# Designing a minibinder against an Enterobacter glycosyltransferase: reading the interface residue by residue

## The target and its site

The target is a glycosyltransferase from the Enterobacter cloacae complex, and the sequence used here may be only one domain of it. Enzymes of this class transfer sugar units onto acceptor molecules.

Target sequence: MNILTIPSWYPNPKLKTQGLFFRDQALALSKKHNVDVIYCHRGTAFYNKKYNDNGLNTYFWGYRLRAGKYIGMLIRILVFIAMYIKYQKNKKVDVIHCHSVAFNQDGSAGIAGVIIGKIFSKPVIITEHATVFRAKIIVTLKRK

The binder is a 70-residue minibinder.

Starting binder sequence: GEERREYIQKDEDGNLYRVTIIRRSPDDDTVEVDQEPLDGSSDDGRSPRERALSRFVAEIDAILEYLEEQ

All the structures and binding outcomes below are computed estimates, and only experiments could confirm them.

The site on the target combines three surfaces. One is a helix that offers L20, F21, D24, Q25, A28 and L29, with K31 and K32 towards its end and H33 just beyond. The second is a strand running through I137, I138, V139 and T140 to L141. The third is a greasy patch made of M1, I3, V95, H97, P123 and I125. Most of this is hydrophobic, with charge at D24, K31 and K32.

The starting binder meets it with two elements. Its strand 3 lies along the target strand, where V31 makes a backbone H-bond to V139 and V33 rests on I137. Its long helix covers the rest: R49, A52 and L53 near F21, then F56, V57 and I60 around L29, and finally D61, I63, L64, L67 and E68 towards the target's H33, I125, P123 and M1. In the loops, E12 forms a salt bridge with K31 and D29 forms one with R143.

## The helix and the paired strand

The first variant combines R49G and L64W, both on the binder's helix. Its predicted binding is weaker than that of the parent sequence, so neither mutation is kept. R49 touches F21 and F133 and forms a salt bridge with D24; G49 keeps only a faint contact with F133. L64 sits on M1 and H33, while W64 holds M1 but trades H33 for D94. E68 also loses M1. A likely contributor is that glycine has no side chain to offer F21 or D24.

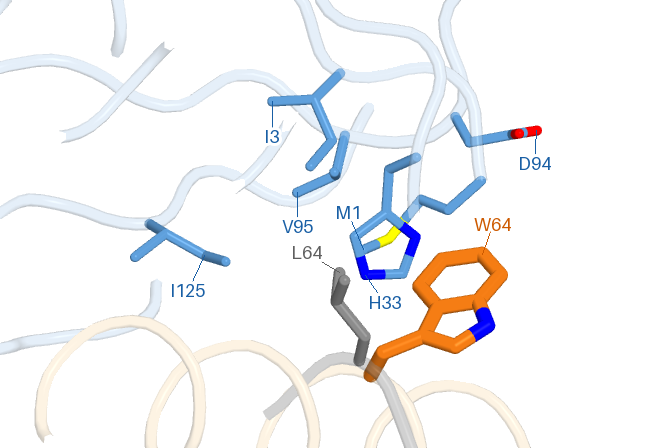
Close-up of L64W near target residues M1, I3, H33, D94, V95 and I125, with the old side chain gray, the new one orange and the target's residues blue. The close-ups each come from a single predicted structure, whose polar contacts are dashed; some don't hold up in repeat predictions, and the text doesn't count them.

Next come V31T on the strand and L53D on the helix. The modelled interface deteriorates, and the parent sequence stands. T31 keeps the backbone H-bond to V139 but drops the side-chain contacts with V139 and L141. D53 keeps A28 and loses F21 and Q25. Nearby, E12 loses K31, and both R49 and A52 lose F133, while L64 gains V95 and Y66 gains L141. Placing a charged aspartate where leucine touched F21 probably costs something, though the pair can't be separated.

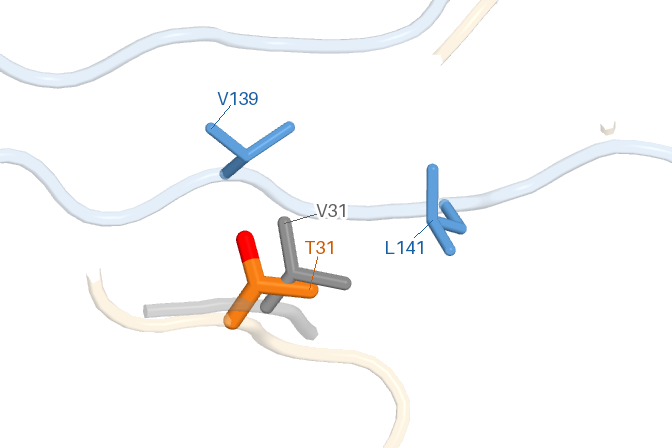
Close-up of V31T near target residues V139 and L141.

The following variant has three mutations: V31M, D61N and I63Y. It underperforms the parent sequence by a wide margin in silico and is dropped. M31 reproduces every contact of V31. N61 keeps its H-bond to H33 but, being neutral, has no salt bridge with K32. Y63 loses I137, stays on I125 and V139, and adds an H-bond to the backbone of T140. F56 shifts from L29 and H97 to F21 and A135, and I60 picks up H97. The bulk of tyrosine at 63 may disturb the packing, but the contacts don't explain so large a drop.

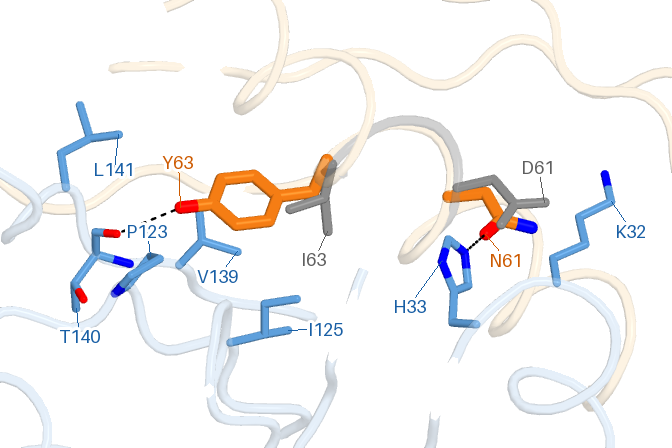
Close-up of I63Y and D61N near target residues K32, H33, P123, I125, V139, T140 and L141.

R49L, D61W and I63D are then tried together on the same parent sequence. They are predicted to diminish binding severely, and none is carried forward. The model can't place this variant reliably on the target, so there are no new contacts to compare. What is at stake is clear from the parent: R49 pairs with D24, D61 with K32 and H33, and I63 rests on I125, I137 and V139. The most suspect change is perhaps I63D, which puts a negative charge among those three hydrophobic residues.

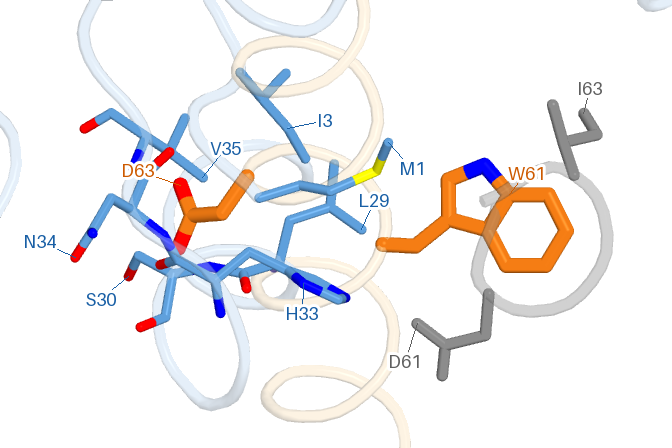
Close-up of D61W and I63D, laid onto the earlier design's pose, near target residues M1, I3, L29, S30, H33, N34 and V35.

## The helix face, the D29 loop and E12

E32R, L53Y and L64Y make up the next variant. Predicted binding is far weaker, and the parent sequence is unchanged. E32 on strand 3 has only a slight contact with I137, and R32 has none that lasts. Y53 reaches D24 and keeps Q25, but gives up F21 and A28. Y64 does the opposite of shrinking: it holds M1 and H33 and adds I3 and V95. Meanwhile R49 loses F21 and F133. Tyrosine may simply be too large for position 53, and the extra contacts at 64 don't rescue the result.

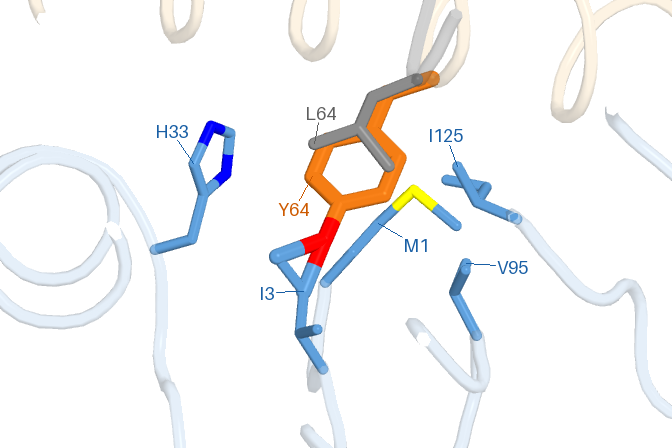
Close-up of L64Y near target residues M1, I3, H33, V95 and I125.

D29H, in the loop before strand 3, is paired with I63L on the helix. This variant underperforms the parent sequence in silico, so both positions stay as they were. H29 keeps the backbone H-bond to L141 but loses its contact and salt bridge with R143. L63 touches the same three residues as I63. Elsewhere, R49 and A52 lose F133 and I60 loses I125, while L64 gains V95. Losing the negative charge opposite R143 may contribute.

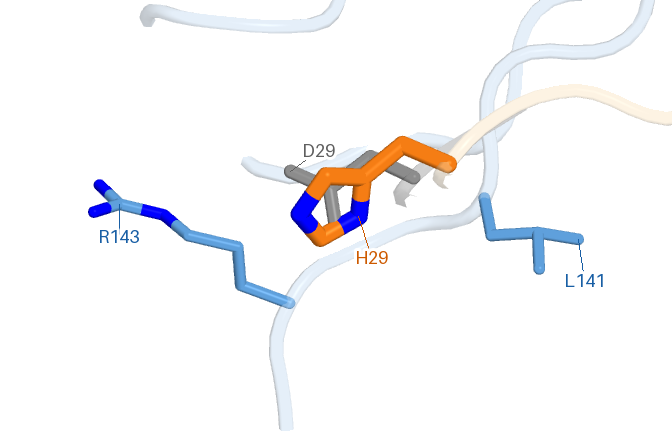
Close-up of D29H near target residues L141 and R143.

Now E12V and L64A, one in a loop and one on the helix. Predicted binding is essentially unchanged, and the parent sequence is retained. V12 has no lasting contact, so the salt bridge with K31 is gone. A64 still touches M1 but no longer reaches H33, and V57 gains L29. The simplest inference is that neither lost contact carries much weight here, although one change could be masking the other.

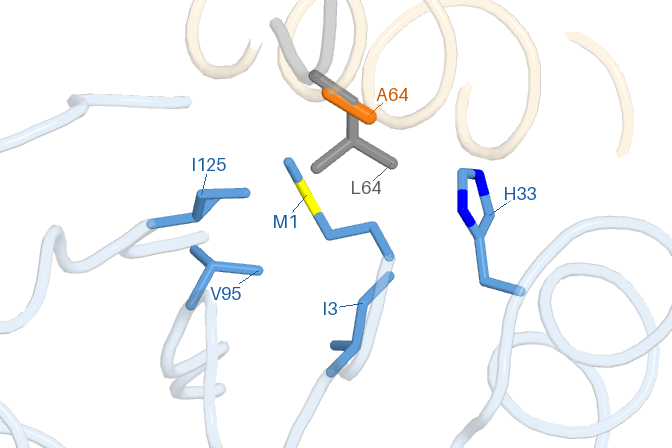
Close-up of L64A near target residues M1, I3, H33, V95 and I125.

L53Y returns, this time with F56S one helical turn along. The modelled interface deteriorates, and the variant is set aside. Y53 keeps F21 and Q25, loses A28, and gains D24 as both a contact and an H-bond. F56 rests on Q25, L29 and H97; S56 has only a trace of contact with Q25. I60 gains H97 and L64 gains V95. Tyrosine's size at 53 may again cost more than its H-bond repays, but the loss at 56 is mixed in with it.

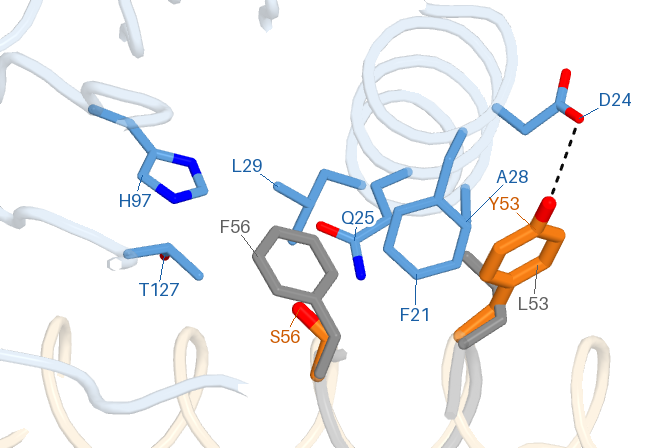
Close-up of L53Y and F56S near target residues F21, D24, Q25, A28, L29, H97 and T127.

L64Y also reappears, now with V31I. Predicted binding is weaker, and the parent sequence holds. Y64 makes plenty of contacts: M1, I3, L29, H33 and I125, plus an H-bond to H97. I31 still touches V139 and L141 but loses the backbone H-bond to V139, and V33 loses I137. F56 drops L29 and H97, while I60 gains H97 and L67 gains I125. Weaker strand pairing could outweigh the busier contacts at 64.

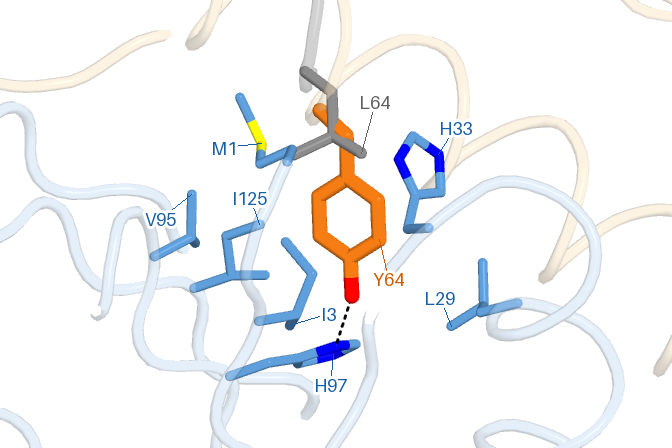
Close-up of L64Y near target residues M1, I3, L29, H33, V95, H97 and I125.

## The helix centre: positions 53 and 60

L53I and I60M are two hydrophobic swaps on the helix. Together they outperform the parent sequence in silico, and both are carried forward into a new parent. I53 keeps F21 but gives up Q25 and A28. M60 stays on L29 and I125 and adds H97, and R49 gains packing against D24 beside its salt bridge. The long, flexible methionine may suit the space between L29, H97 and I125, though the test doesn't divide the credit between the two.

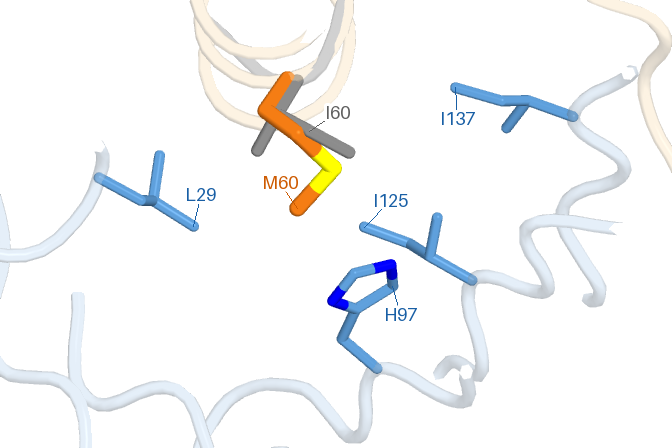
Close-up of I60M near target residues L29, H97, I125 and I137.

On this new parent sequence, M60L, L67V and E68I are combined. Predicted binding falls sharply, and all three are rejected. L60 touches the same L29, H97 and I125 as M60. V67 keeps P123 but loses V95, and I68 still sits on M1. F56 loses L29, and Y66 gains L141. The shorter valine at 67 covers less of the greasy patch, which is a possible factor, but these contacts fall well short of explaining the size of the drop.

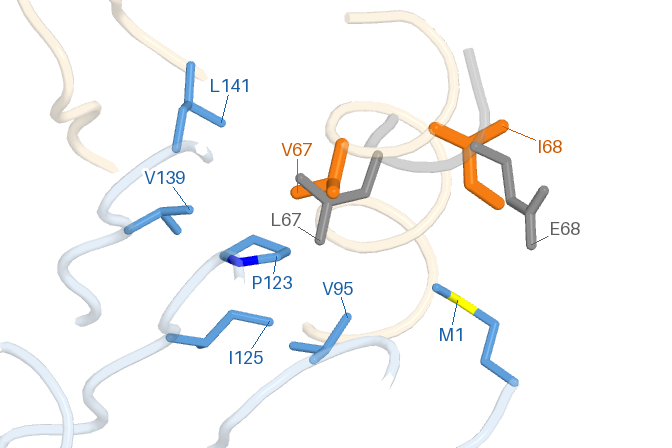
Close-up of L67V and E68I near target residues M1, V95, P123, I125, V139 and L141.

## The F21 and D24 corner, and the polar edge

The next variant carries E32V, R49Y and E68K. It comes out level with the parent sequence, which therefore stays in place. Y49 touches F21, D24 and F133 just as R49 does, and replaces the salt bridge to D24 with an H-bond. V32 has a slight contact with I137, and K68 remains on M1. V33 gains a backbone H-bond to I137, and I53 gains D24. Tyrosine offers both an aromatic ring for the phenylalanines and a polar group for D24, which may be why losing the arginine's charge is tolerated.

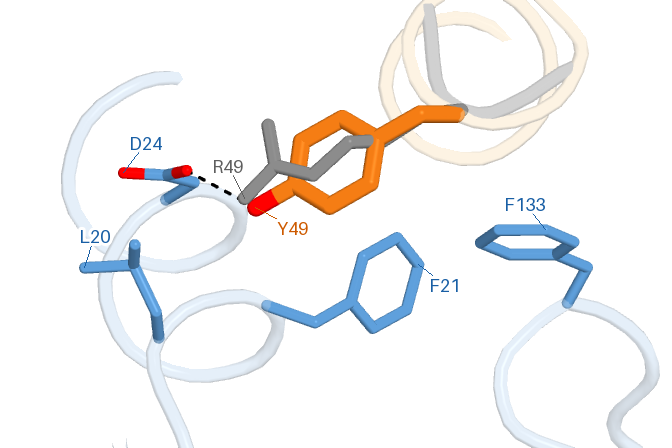
Close-up of R49Y near target residues L20, F21, D24 and F133.

R49Y comes back with Q35S and D61E. This time the modelled interface improves, and all three mutations join the parent sequence. Y49 makes the same contacts as before, including the H-bond to D24. Position 35, on strand 3, has no lasting contact either way. E61 keeps the H-bond to H33 and packs against it, but loses the salt bridge with K32. V33 again gains its backbone H-bond to I137, and I53 gains D24 and Q25, while I63 loses I137. A similar aromatic and polar match at 49 may help, but the gain belongs to the set.

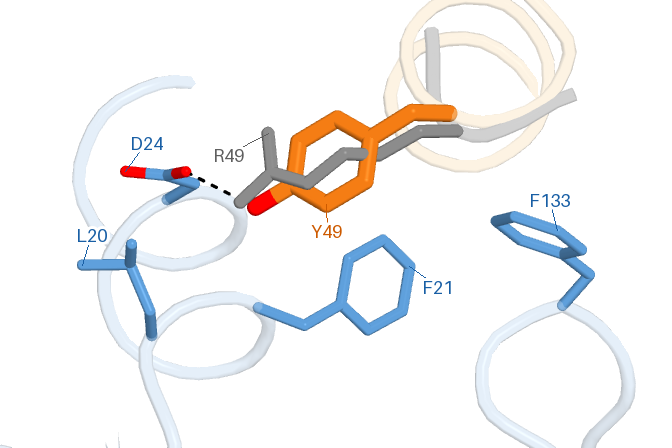
Close-up of R49Y near target residues L20, F21, D24 and F133.

R23Y, F56N and E68D follow. Predicted binding is weaker, and the updated parent sequence is kept. R23, on strand 2, only grazes L141, and Y23 has no lasting contact. N56 keeps Q25 but loses H97. D68 loses M1, probably because its side chain is shorter than glutamate's. V57 gains L29, and L64 swaps I3 for V95. Which of the three does the damage is not resolved.

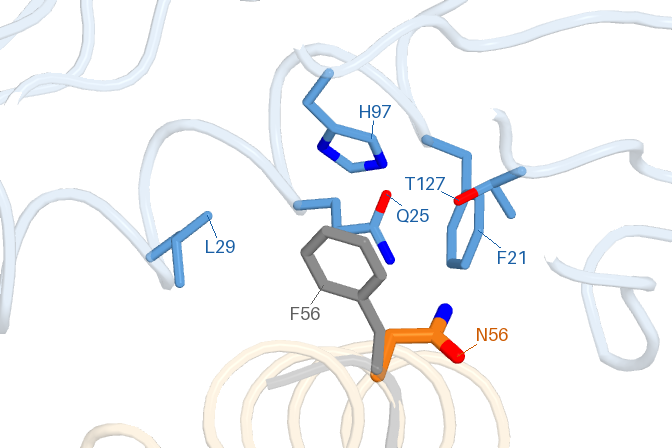
Close-up of F56N near target residues F21, Q25, L29, H97 and T127.

## The far end of the helix and the lysine edge

E12R, L67F and E68S are tested together. The variant is predicted to bind far more weakly, and nothing is carried forward. F67 broadens its contacts from P123 to V95, I125 and V139 as well. S68 lets go of M1. R12 touches A28 and K31, bringing a positive charge close to another positive charge. M60 loses H97 and L64 loses I3. Repulsion between R12 and K31 is a reasonable suspect, and the richer contacts of F67 don't compensate.

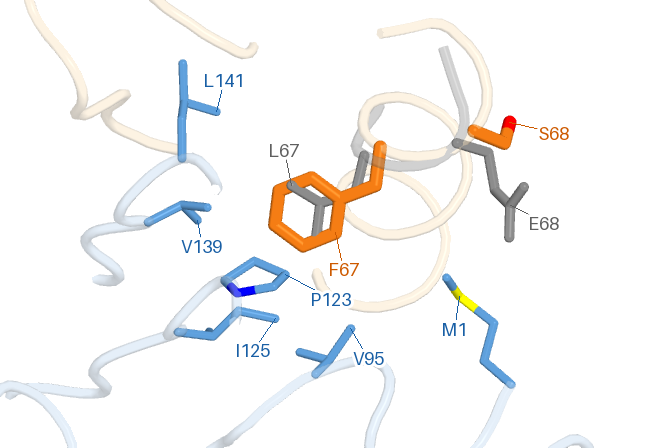
Close-up of L67F and E68S near target residues M1, V95, P123, I125, V139 and L141.

A52V, E61K and L64A come next, all on the helix. This set underperforms the parent sequence in silico and is discarded. V52 rests on F21 and F133 exactly as A52 does. K61 loses H33 and lands against K32, a like charge. A64 keeps M1 but loses I3 and H33. I53 also loses Q25, M60 loses H97 and E68 loses M1, while E12 gains packing on K31. Crowding two lysines together probably hurts, though the trimmed side chain at 64 may share the blame.

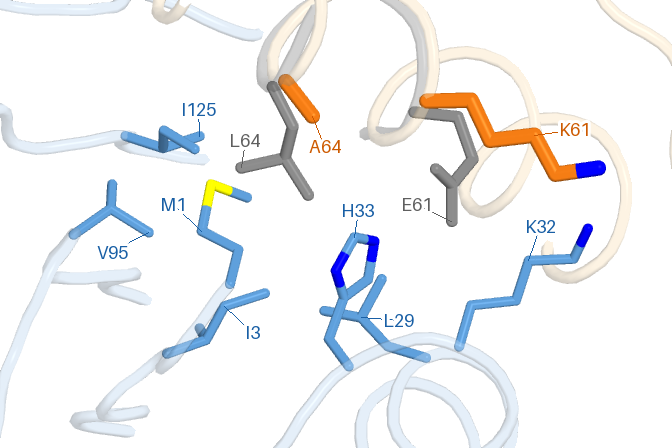
Close-up of L64A and E61K near target residues M1, I3, L29, K32, H33, V95 and I125.

E12K is paired with E32Q. Predicted binding barely moves, and the parent sequence is retained. K12 has no lasting contact, so the salt bridge with K31 disappears. Q32 keeps the same slight touch on I137 that E32 has. As with E12V, the salt bridge appears to add little to the prediction.

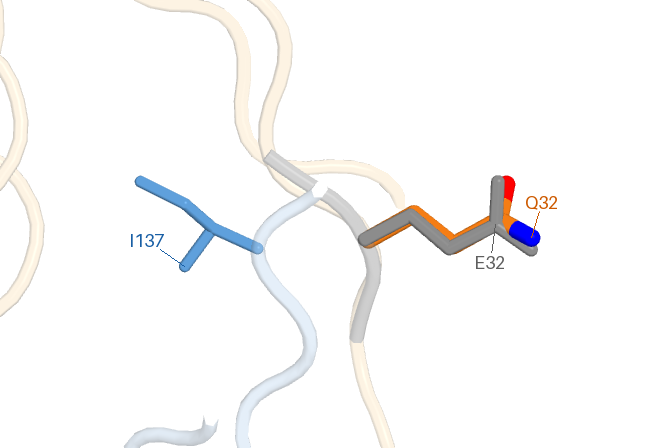
Close-up of E32Q near target residue I137.

E12T is now combined with F56I. The modelled interface deteriorates badly, and both mutations are dropped. T12 still touches K31 but cannot form the salt bridge. I56 keeps Q25, gains F21 and loses H97. I63 regains I137, and L64 loses I3. The contacts don't account for a loss this large.

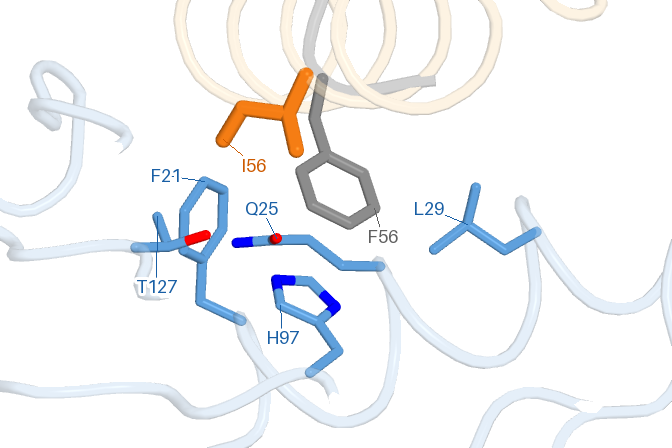
Close-up of F56I near target residues F21, Q25, L29, H97 and T127.

D28A, F56G and E68K form another set, spanning a loop and the helix. This one is predicted to boost binding, and all three mutations enter the parent sequence. A28 brushes L141, where D28 had no lasting contact. K68 keeps M1. G56 loses H97 and nearly all of its contact with Q25. Around it, V57 gains L29, T30 gains I138, and Y49 adds an H-bond to the backbone of F21. Removing the bulky ring at 56 may give its neighbours room to settle, but no variant tests that change alone.

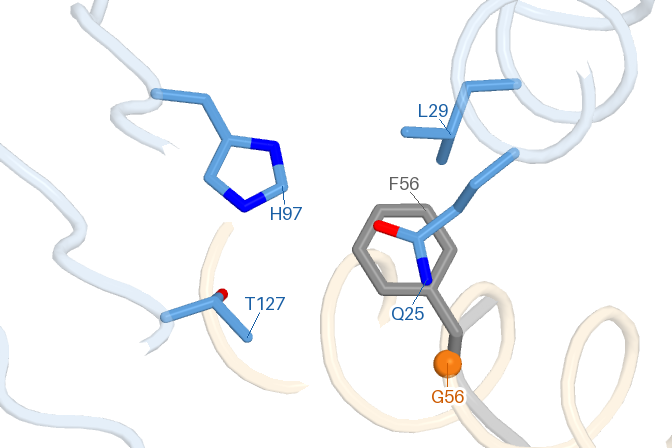
Close-up of F56G near target residues Q25, L29, H97 and T127.

## The complete interface

That last set gives the best design overall, which is predicted to bind far more strongly than the starting sequence. Relative to the start, it carries D28A, Q35S, R49Y, L53I, F56G, I60M, D61E and E68K.

Best binder sequence: GEERREYIQKDEDGNLYRVTIIRRSPDADTVEVDSEPLDGSSDDGRSPYERAISRGVAEMEAILEYLKEQ

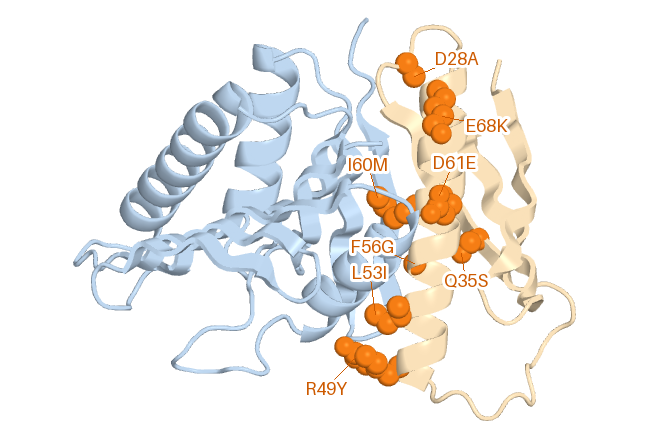
The whole final complex, with the target pale blue, the binder pale orange, and the side chains that differ from the start shown as orange spheres.

## What this target wants from a binder

The predictions favor a binder that pairs a strand with the target's I137 to L141 stretch and lays a mostly hydrophobic helix over the rest. On the strand, V31 and V33 make backbone H-bonds to V139 and I137 in the best design. Threonine, methionine and isoleucine at 31 all appear in losing sets, so valine is the safe choice, though none was tested alone.

At the F21 and D24 corner, position 49 favors a side chain that is both aromatic and polar. Tyrosine is level in one set and part of a gain in another, whereas glycine and leucine appear only in losing sets. Position 53 favors a compact hydrophobic residue: isoleucine is in a winning pair, while aspartate and tyrosine are in losing ones.

Further along, M60 covers L29, H97 and I125, and I63, L64 and L67 cover the patch from M1 to V139. Replacements at 63 and 67 all sit in losing sets. At 64, larger aromatics add contacts without a predicted benefit, and alanine is neutral once and part of a loss once. More contacts alone is a poor guide here.

Near K32 and H33, position 61 favors glutamate, and lysine looks risky beside K32. Position 68 accepts lysine, which keeps its hold on M1. The E12 salt bridge with K31 looks dispensable, since valine and lysine leave the prediction about level, but arginine pressed against K31 is best avoided.

Position 56 is the open question. Glycine belongs to the best design, yet serine, asparagine and isoleucine all sit in losing sets, so testing F56G alone would be the most informative next step.